Engineer: The target is a NifU-family SUF system FeS assembly protein from Verrucomicrobiota, possibly a single domain of it: MSDPLHELYQDIILDHNKRPRHYGRLEGHSLHAEGYNPLCGDKIQVYVKLNQGTLEAVQFEAAACAICKASASMMTEALNGQGLESAEAIAQRVEALLTTDLEVDFEVEGSIAALAGVRKFPARIKCATLPWRTYQAALQGDSRVEAD

The starting design is a 94-residue minibinder: RRRRRREYRRHRRRFVRLIIKFFRFGRRKGIDFRELRKFLKFLVRHYLRGGYFDSSEVREILEEVFEEMEPEMSEEEQKEFKKVQEDVFKLIDQ

In silico complex, binder last:
């Protein structure tokens, strides 16, 4: 019997691939970084526009697997409009969700919960974390980051 | 035109199917209303935010599906299910 929660996770990932949120180069961006995953060839660009400590816009472009693209889409959805402190808290919670056996709470995580299934597959974890690490690199003034 | 109606029917079938599958998944041990509530709220949020349905469409579909599910429940289970229904409809009204 197929797990209906797993089926819903797949639907959400597909939706974010077919209809990525905040996709495209951001004109007038303040910060930018490029992320690579050399093992699977994922490549992502993250663009950030700051306004007085608020993430006025977070956008992305990607030539990447479905997991990476969906994760990036969910990231832009979660981060747009946030203050930097709140955004850092979100990024830390998502990393914990993806890299530990933290119990998933759908009400807290929203659509990001759909990525929890990647925890069983170490290579997929790196696909899911790359957008978030690329965002962090952009904030730190690093132009590039590689998944290892 | 026909693409919009076809898409609506496809999404409705998927939405209903997921609810029914979750309801029957693990029923050998009885209904877990805490998990059913979590799943329904997650599913409804996805479909509303995704623009697959408006609020009135979601409400109409849920009312129909919930009526189909109730006869499979005892009177005690129906009381707990009513609480779940109220929470889910509250979400739609937000």
């Amino acid at each position: 019997m197929s797990d209906p929660l797993h089926e819903l996770y797949q639907d959400i990932i597909l939706d974010h691939n077919k209809r990525p949120r905040h996709y495209g180069r951001l004109e007038g961006h303040s910060l930018h970084a490029e992320g690579y995953n050399p093992l699977c060839g994922d490549k992502i660009q993250v663009y950030v526009k700051l306004n007085q400590g608020t993430l006025e816009a977070v956008q992305f472009e990607a030539a990447a697997c479905a997991i990476c693209k969906a994760s990036a889409s969910m990231m832009t959805e979660a981060l747009n409009g946030q203050g930097l402190e709140s955004a850092e808290a979100i990024a830390q919670r998502v990393e914990a969700l993806l890299t530990t056996d933290l119990e998933v709470d759908f009400e807290v995580e929203g659509s990001i919960a759909a990525l929890a299934g990647v925890r069983k597959f170490p290579a997929r974890i790196k696909c899911a974390t790359l957008p978030w690490r690329t965002y962090q690199a952009a904030l730190q003034g690093d132009s590039r980051v590689e998944a290892d | 035109r026909r693409r919009r109606r076809r898409e609506y029917r496809r999404h409705r079938r998927r939405f209903v199917r997921l609810i029914i599958k979750f309801f029957r998944f693990g029923r050998r041990k009885g209904i877990d209303f805490r998990e059913l509530r979590k799943f329904l709220k997650f599913l409804v949020r996805h479909y509303l935010r995704g623009g697959y349905f408006d609020s009135s469409e979601v409400r109409e579909i849920l009312e129909e599906v919930f009526e189909e599910m109730e006869p499979e429940m005892s009177e005690e289970e129906q009381k707990e299910f009513k609480k779940v229904q109220e929470d889910v409809f509250k979400l739609i009204d937000q």

What does the site look like?

Analyst: The structures and binding effects are all predicted, not measured, and could be wrong. The target's N-terminal helix offers a hydrophobic face, P4, L5, L8, Y9 and I12, bordered by acidic E7, D11 and D15, with F106 and E107 nearby. The binder's first helix covers P4 and brings R14, R17 and K21 to E7. Its second lays F39, F42, L43 and H46 along the hydrophobic face.

Engineer: How's binding affected by F22Y, written F22->Y, together with F25->L?

Analyst: It isn't, really, in the prediction. On the first helix, Y22 covers target P4 as phenylalanine does, while L25 keeps P4 but no longer reaches target M1 and D3. Covering the proline may be enough here. The starting design remains the parent sequence.

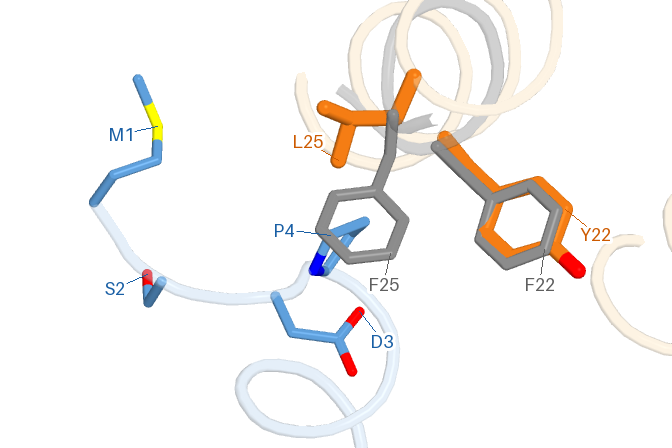
F22->Y + F25->L beside target M1, S2, D3 and P4, with old side chains gray, new ones orange and target residues blue. Each close-up shows one of several predicted models, with close polar atoms joined by dashes; only those that persist from model to model count as bonds in the text.

Engineer: Would F42->L + R45->H likely compromise the binder's hold on the target?

Analyst: Unlikely; the predicted hold tightens. In the second helix, F42 touches target L5, L8, Y9, I12 and F106, while leucine settles on L8, Y9 and I12. Position 45 goes from grazing target E107 to grazing S111. The smaller leucine may seat the helix better, though neither mutation is tested alone. Both enter the parent sequence.

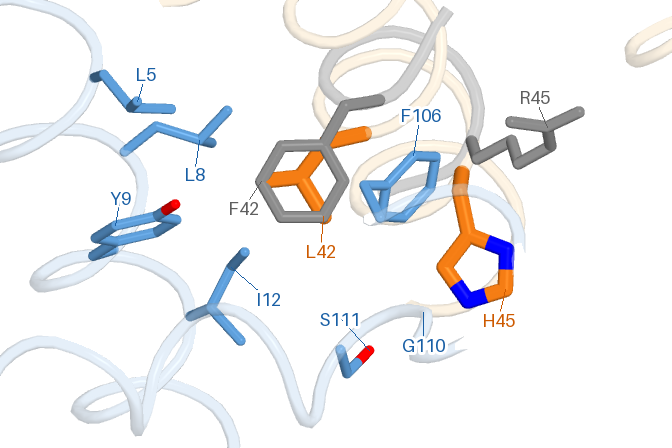
F42->L + R45->H with target L5, L8, Y9, I12, F106 and S111.

Engineer: Would F22->H + L43->F make a stronger or a weaker candidate?

Analyst: Far weaker, the prediction says, with no dependable placement on the target. In the parent sequence, F22 covers target P4 and L43 meets target L8. Histidine is more polar and phenylalanine bulkier than what they replace, so either could upset this hydrophobic patch.

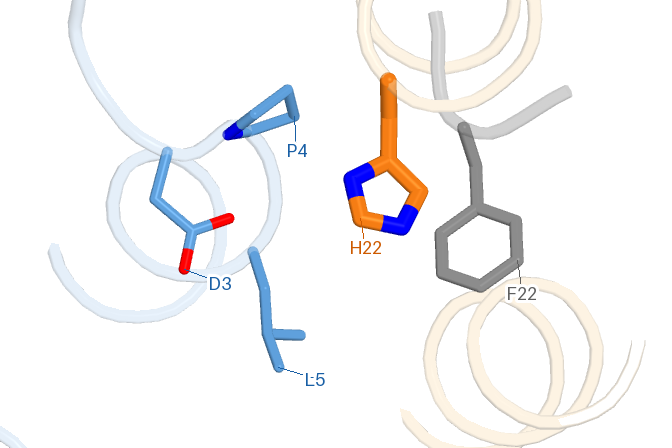
F22->H near target D3, P4 and L5.

Engineer: Sort F22->V + R37->N + R49->K into stronger binder, weaker binder or no change.

Analyst: Weaker binder, by a large predicted margin. V22 still touches target P4, but on the second helix N37 drops arginine's salt bridge to target E107, and K49 touches target E77 without the former bridge. Lost charge pairing and thinner cover over P4 could both contribute.

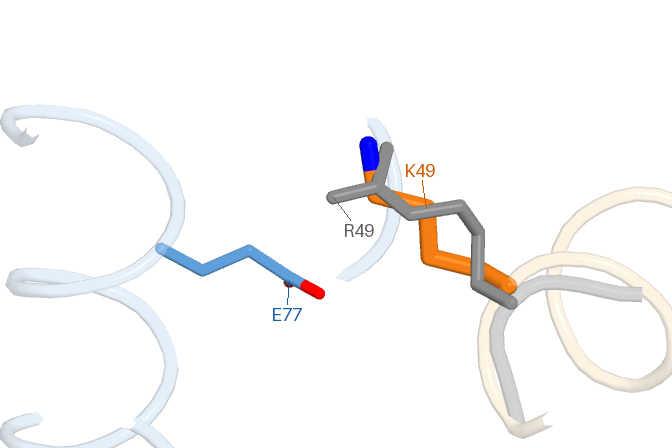
R49->K beside target E77.

Engineer: Assess whether K38->N + K41->L + I92->V damages binding.

Analyst: It doesn't; predicted binding improves. Position 38 only skims the target near F106 either way, L41 gives up a salt bridge to target E107, and position 92, on the fourth helix, stays off the interface. Meanwhile binder R34 pairs with target E103, and binder K21 gains a hydrogen bond to target S2. Those indirect gains may explain it. All three mutations join the parent sequence.

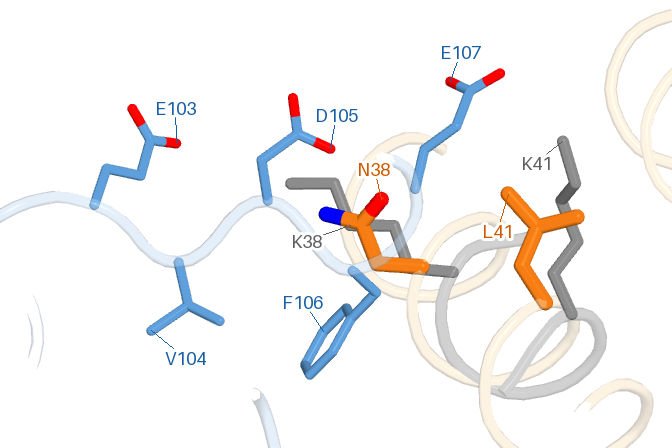
K38->N + K41->L facing target E103, V104, F106 and E107.

Engineer: Is R17->Y + L42->R likely to strengthen binding?

Analyst: No, it probably weakens it greatly. Y17 loses the salt bridge to target E7. R42 hydrogen-bonds to target Y9 but abandons L8 and I12, and binder L18 comes away from the target. A charge amid hydrophobic side chains is a plausible cost.

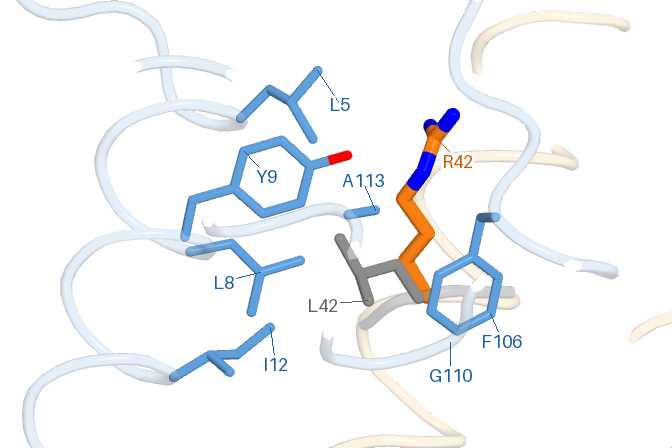
L42->R among target L5, L8, Y9, I12 and F106.

Engineer: How's binding affected by R2->P + F25->D + Y52->M?

Analyst: Hardly at all, as modelled. Position 2 is off the interface. D25 merely brushes target P4, where phenylalanine covers D3 and P4, and loop residue 52 loses its faint contact with target D15 and R19. These positions look peripheral, and the parent sequence stays.

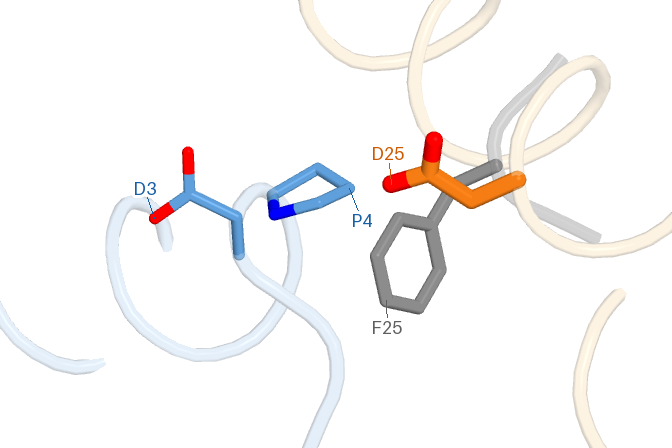
F25->D next to target D3 and P4.

Engineer: Would N38->I + Y52->H likely compromise the hold?

Analyst: Yes, likely by a lot. I38 grazes target V104 but no longer F106, and H52 leaves the target. Such faint contacts don't explain the drop. Binder R17 also loses its bridge to target E7, and binder G50 its backbone hydrogen bond to target R19, suggesting a wider shift.

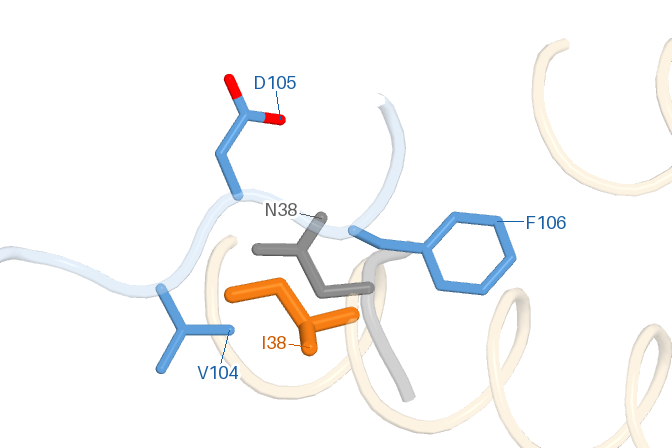
N38->I near target V104, D105 and F106.

Engineer: Is K21->L + N38->L + F39->K a stronger or a weaker candidate?

Analyst: Much weaker, it seems; no reliable complex is predicted. Leucine cannot make K21's hydrogen bonds to target S2 or its bridge to E7, while position 38 has little contact to lose. K39 puts a charge where phenylalanine meets target L5 and L8, which is chemically suspect but not isolated.

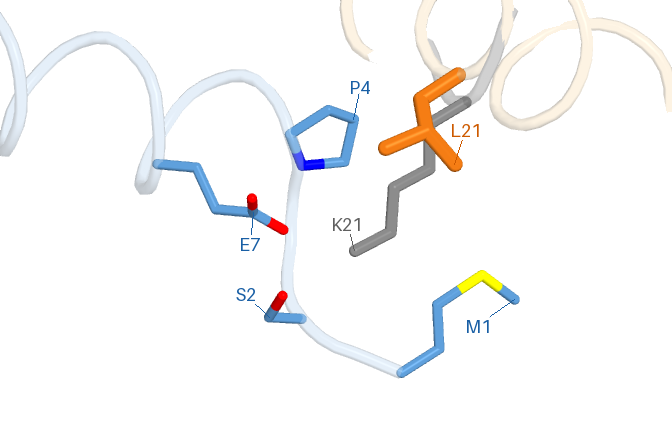
K21->L, laid onto the parent sequence's pose, with target M1, S2, P4 and E7.

Engineer: Which bin takes L18->F + L42->F: stronger, weaker or no change?

Analyst: Weaker, and predicted to be far weaker. F18 shifts from target P4 and E7 to E7, L8 and D11, and F42 adds target L5, G110, A113 and A114. Yet binder R14 and R17 both lose their bridges to E7. The rings touch more residues, but their bulk may push the first helix out of position.

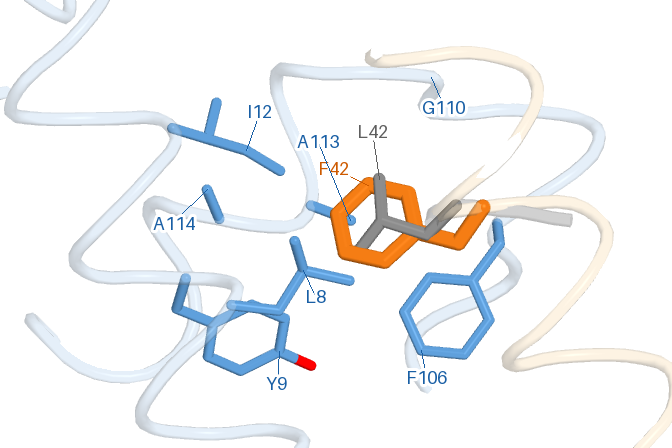
L42->F with target L8, Y9, I12, F106, G110, A113 and A114.

Engineer: Assess whether R17->H + K21->N + G50->E damages binding.

Analyst: It does; predicted binding suffers. H17 trades a salt bridge with target E7 for a hydrogen bond, and N21 keeps only target P4. At the end of the second helix, E50 pairs with target R19 and R21 but sits close to target D15. That repulsion and the lost bridges may outweigh the new pairs.

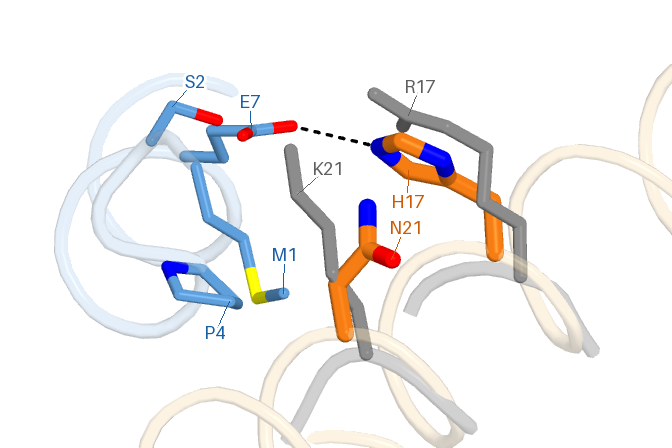
R17->H + K21->N beside target M1, S2, P4 and E7.

Engineer: Is R14->A + K21->R + H46->F likely to strengthen binding?

Analyst: No, it probably weakens it. A14 forfeits bridges to target E7 and D11, while binder R21 preserves most of lysine's contacts. F46 keeps target I12 and D15 and adds D11, setting a nonpolar ring against two acids. Positions 14 and 46 are the likelier causes.

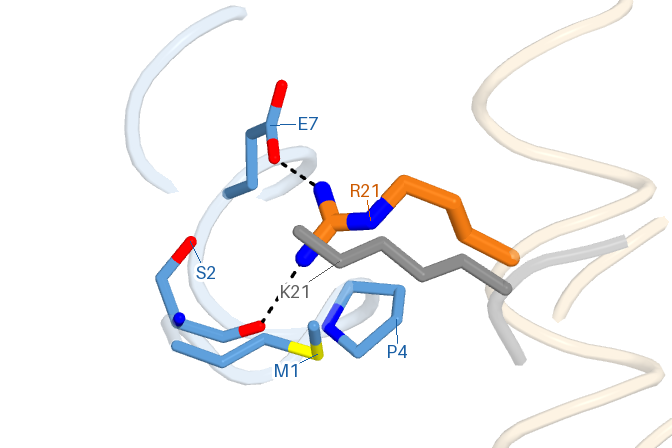
K21->R with target M1, S2, P4 and E7.

Engineer: How's binding affected by R34->L + R37->K?

Analyst: It isn't noticeably, by the prediction. L34 loses the bridge to target E103, while K37 preserves the one to target E107. The E103 pair therefore seems dispensable, and either positive side chain appears to serve at 37. The parent sequence is unchanged.

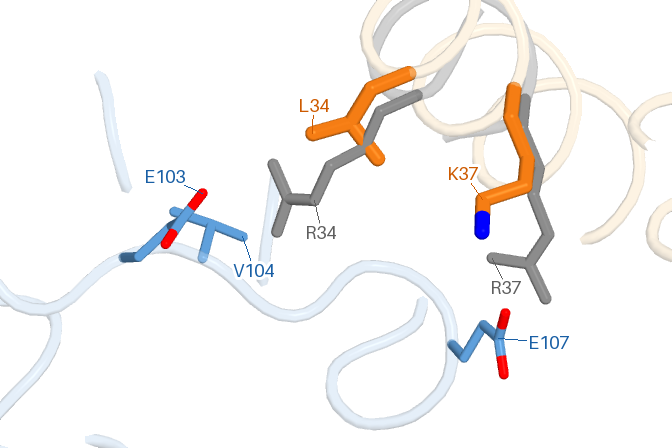
R34->L + R37->K facing target E103, V104 and E107.

Engineer: Would R17->Y + K21->A + N38->M likely compromise the hold?

Analyst: Unlikely; the modelled hold stays about the same, and the parent sequence stands. Y17 replaces its salt bridge with packing and a hydrogen bond to target E7, A21 keeps only target P4, and M38 now rests on target D105 and F106. The new contacts may compensate. Since tyrosine is tolerated here, L42->R looks the likelier culprit in the earlier R17->Y candidate.

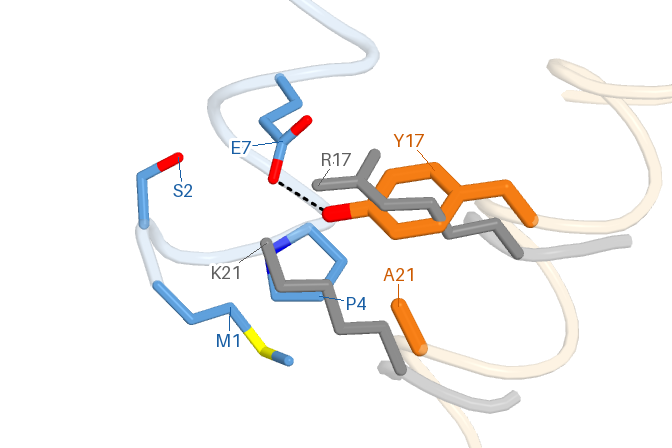
R17->Y + K21->A near target M1, S2, P4 and E7.

Engineer: Would F22->L + L41->A be a stronger or a weaker candidate?

Analyst: Weaker, the modelling suggests. L22 still touches target P4, but binder L18 no longer does, and binder K21 loses a hydrogen bond to target S2. A41 gives up only slight contact with target E107. A large ring at 22 may steady the packing around the proline.

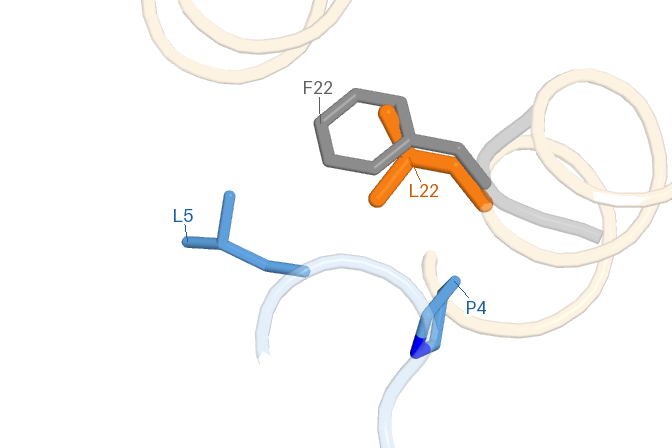
F22->L beside target P4 and L5.

Engineer: Sort R14->F + F22->L + L42->F into stronger, weaker or no change.

Analyst: Far weaker, as predicted, with no trustworthy pose. The mutations remove the charge facing target E7 and D11, the ring over target P4, and the leucine against target L8, Y9 and I12. Both L22 and F42 appear in other predicted losses, so the blame can't be assigned.

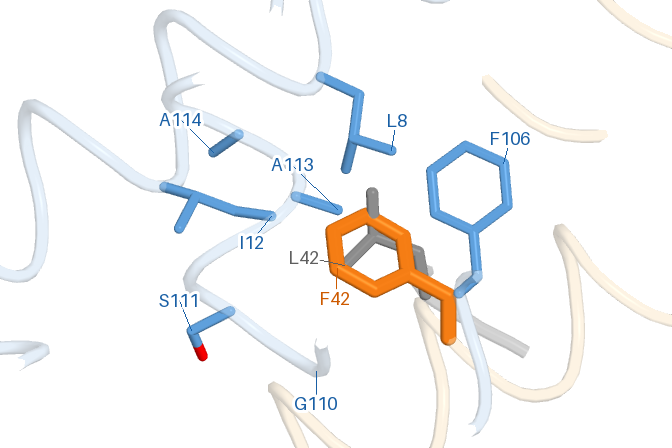
L42->F near target L8, I12, F106 and A113.

Engineer: Assess whether R14->H + H46->M damages binding.

Analyst: It does; predicted binding suffers badly. H14 has one hydrogen bond to target D11 in place of two salt bridges. M46 touches target D11 and I12 but leaves D15, and binder L18 slips off target P4. Methionine may suit this partly acidic spot less well than a polar ring.

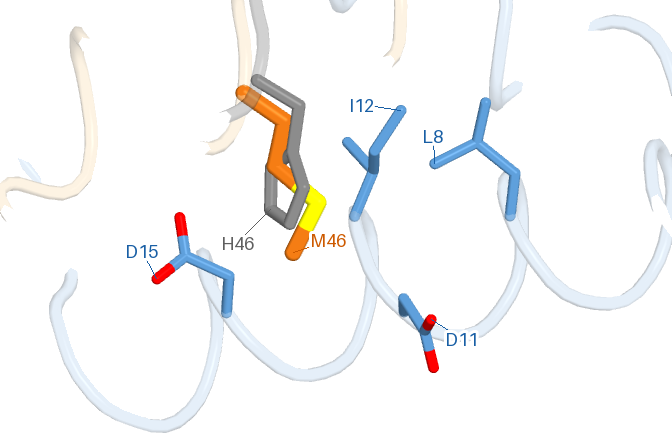
H46->M with target L8, D11, I12 and D15.

Engineer: Is R14->H + F22->Y + F25->L likely to strengthen binding?

Analyst: No, probably neutral, so it isn't carried forward. H14 again swaps its bridges for a hydrogen bond to target D11, while Y22 and L25 both stay on target P4. With histidine tolerated at 14 here, H46->M is the likelier source of the previous loss.

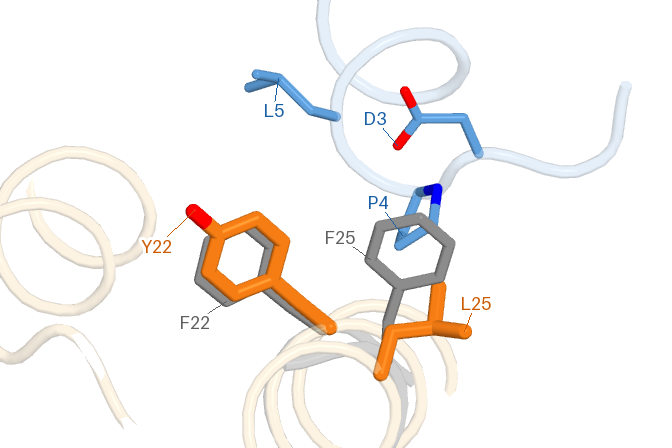
F22->Y + F25->L beside target D3, P4 and L5.

Engineer: Which design comes out best overall?

Analyst: The one carrying K38->N + K41->L + F42->L + R45->H + I92->V, predicted to bind far better than the start, with a confidently modelled interface: RRRRRREYRRHRRRFVRLIIKFFRFGRRKGIDFRELRNFLLLLVHHYLRGGYFDSSEVREILEEVFEEMEPEMSEEEQKEFKKVQEDVFKLVDQ

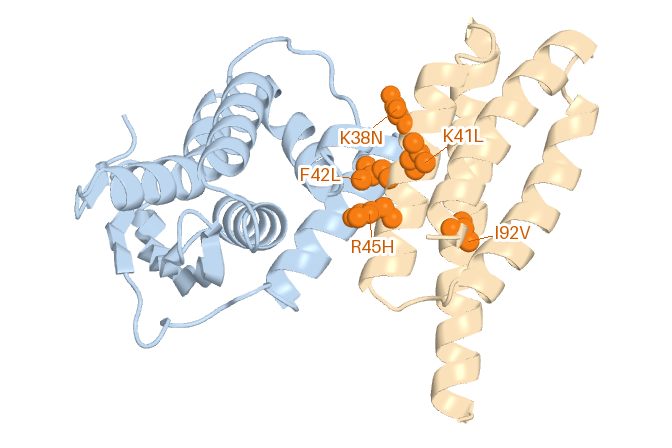
The whole final complex, with the target pale blue, the binder pale orange and side chains that differ from the start as orange spheres.

Engineer: What does this target want from a binder?

Analyst: The predictions favor close-fitting hydrophobic cover of its N-terminal helix: binder L18 and phenylalanine or tyrosine at 22 over target P4, with binder F39, L42 and L43 around target L8. At the acidic border they favor arginine or histidine at 14 for target D11, histidine at 46 for target I12 and D15, and a positive charge at 37 for target E107. Binder R17 and K21 suit target E7, though their bridges can be replaced, and positions 25 and 34 look permissive.

They disfavor charges at 39 or 42, extra bulk at 18, 42 or 43, smaller residues at 22 and nonpolar replacements at 46. Each of those comes from combined mutations, so the individual preferences remain inferences.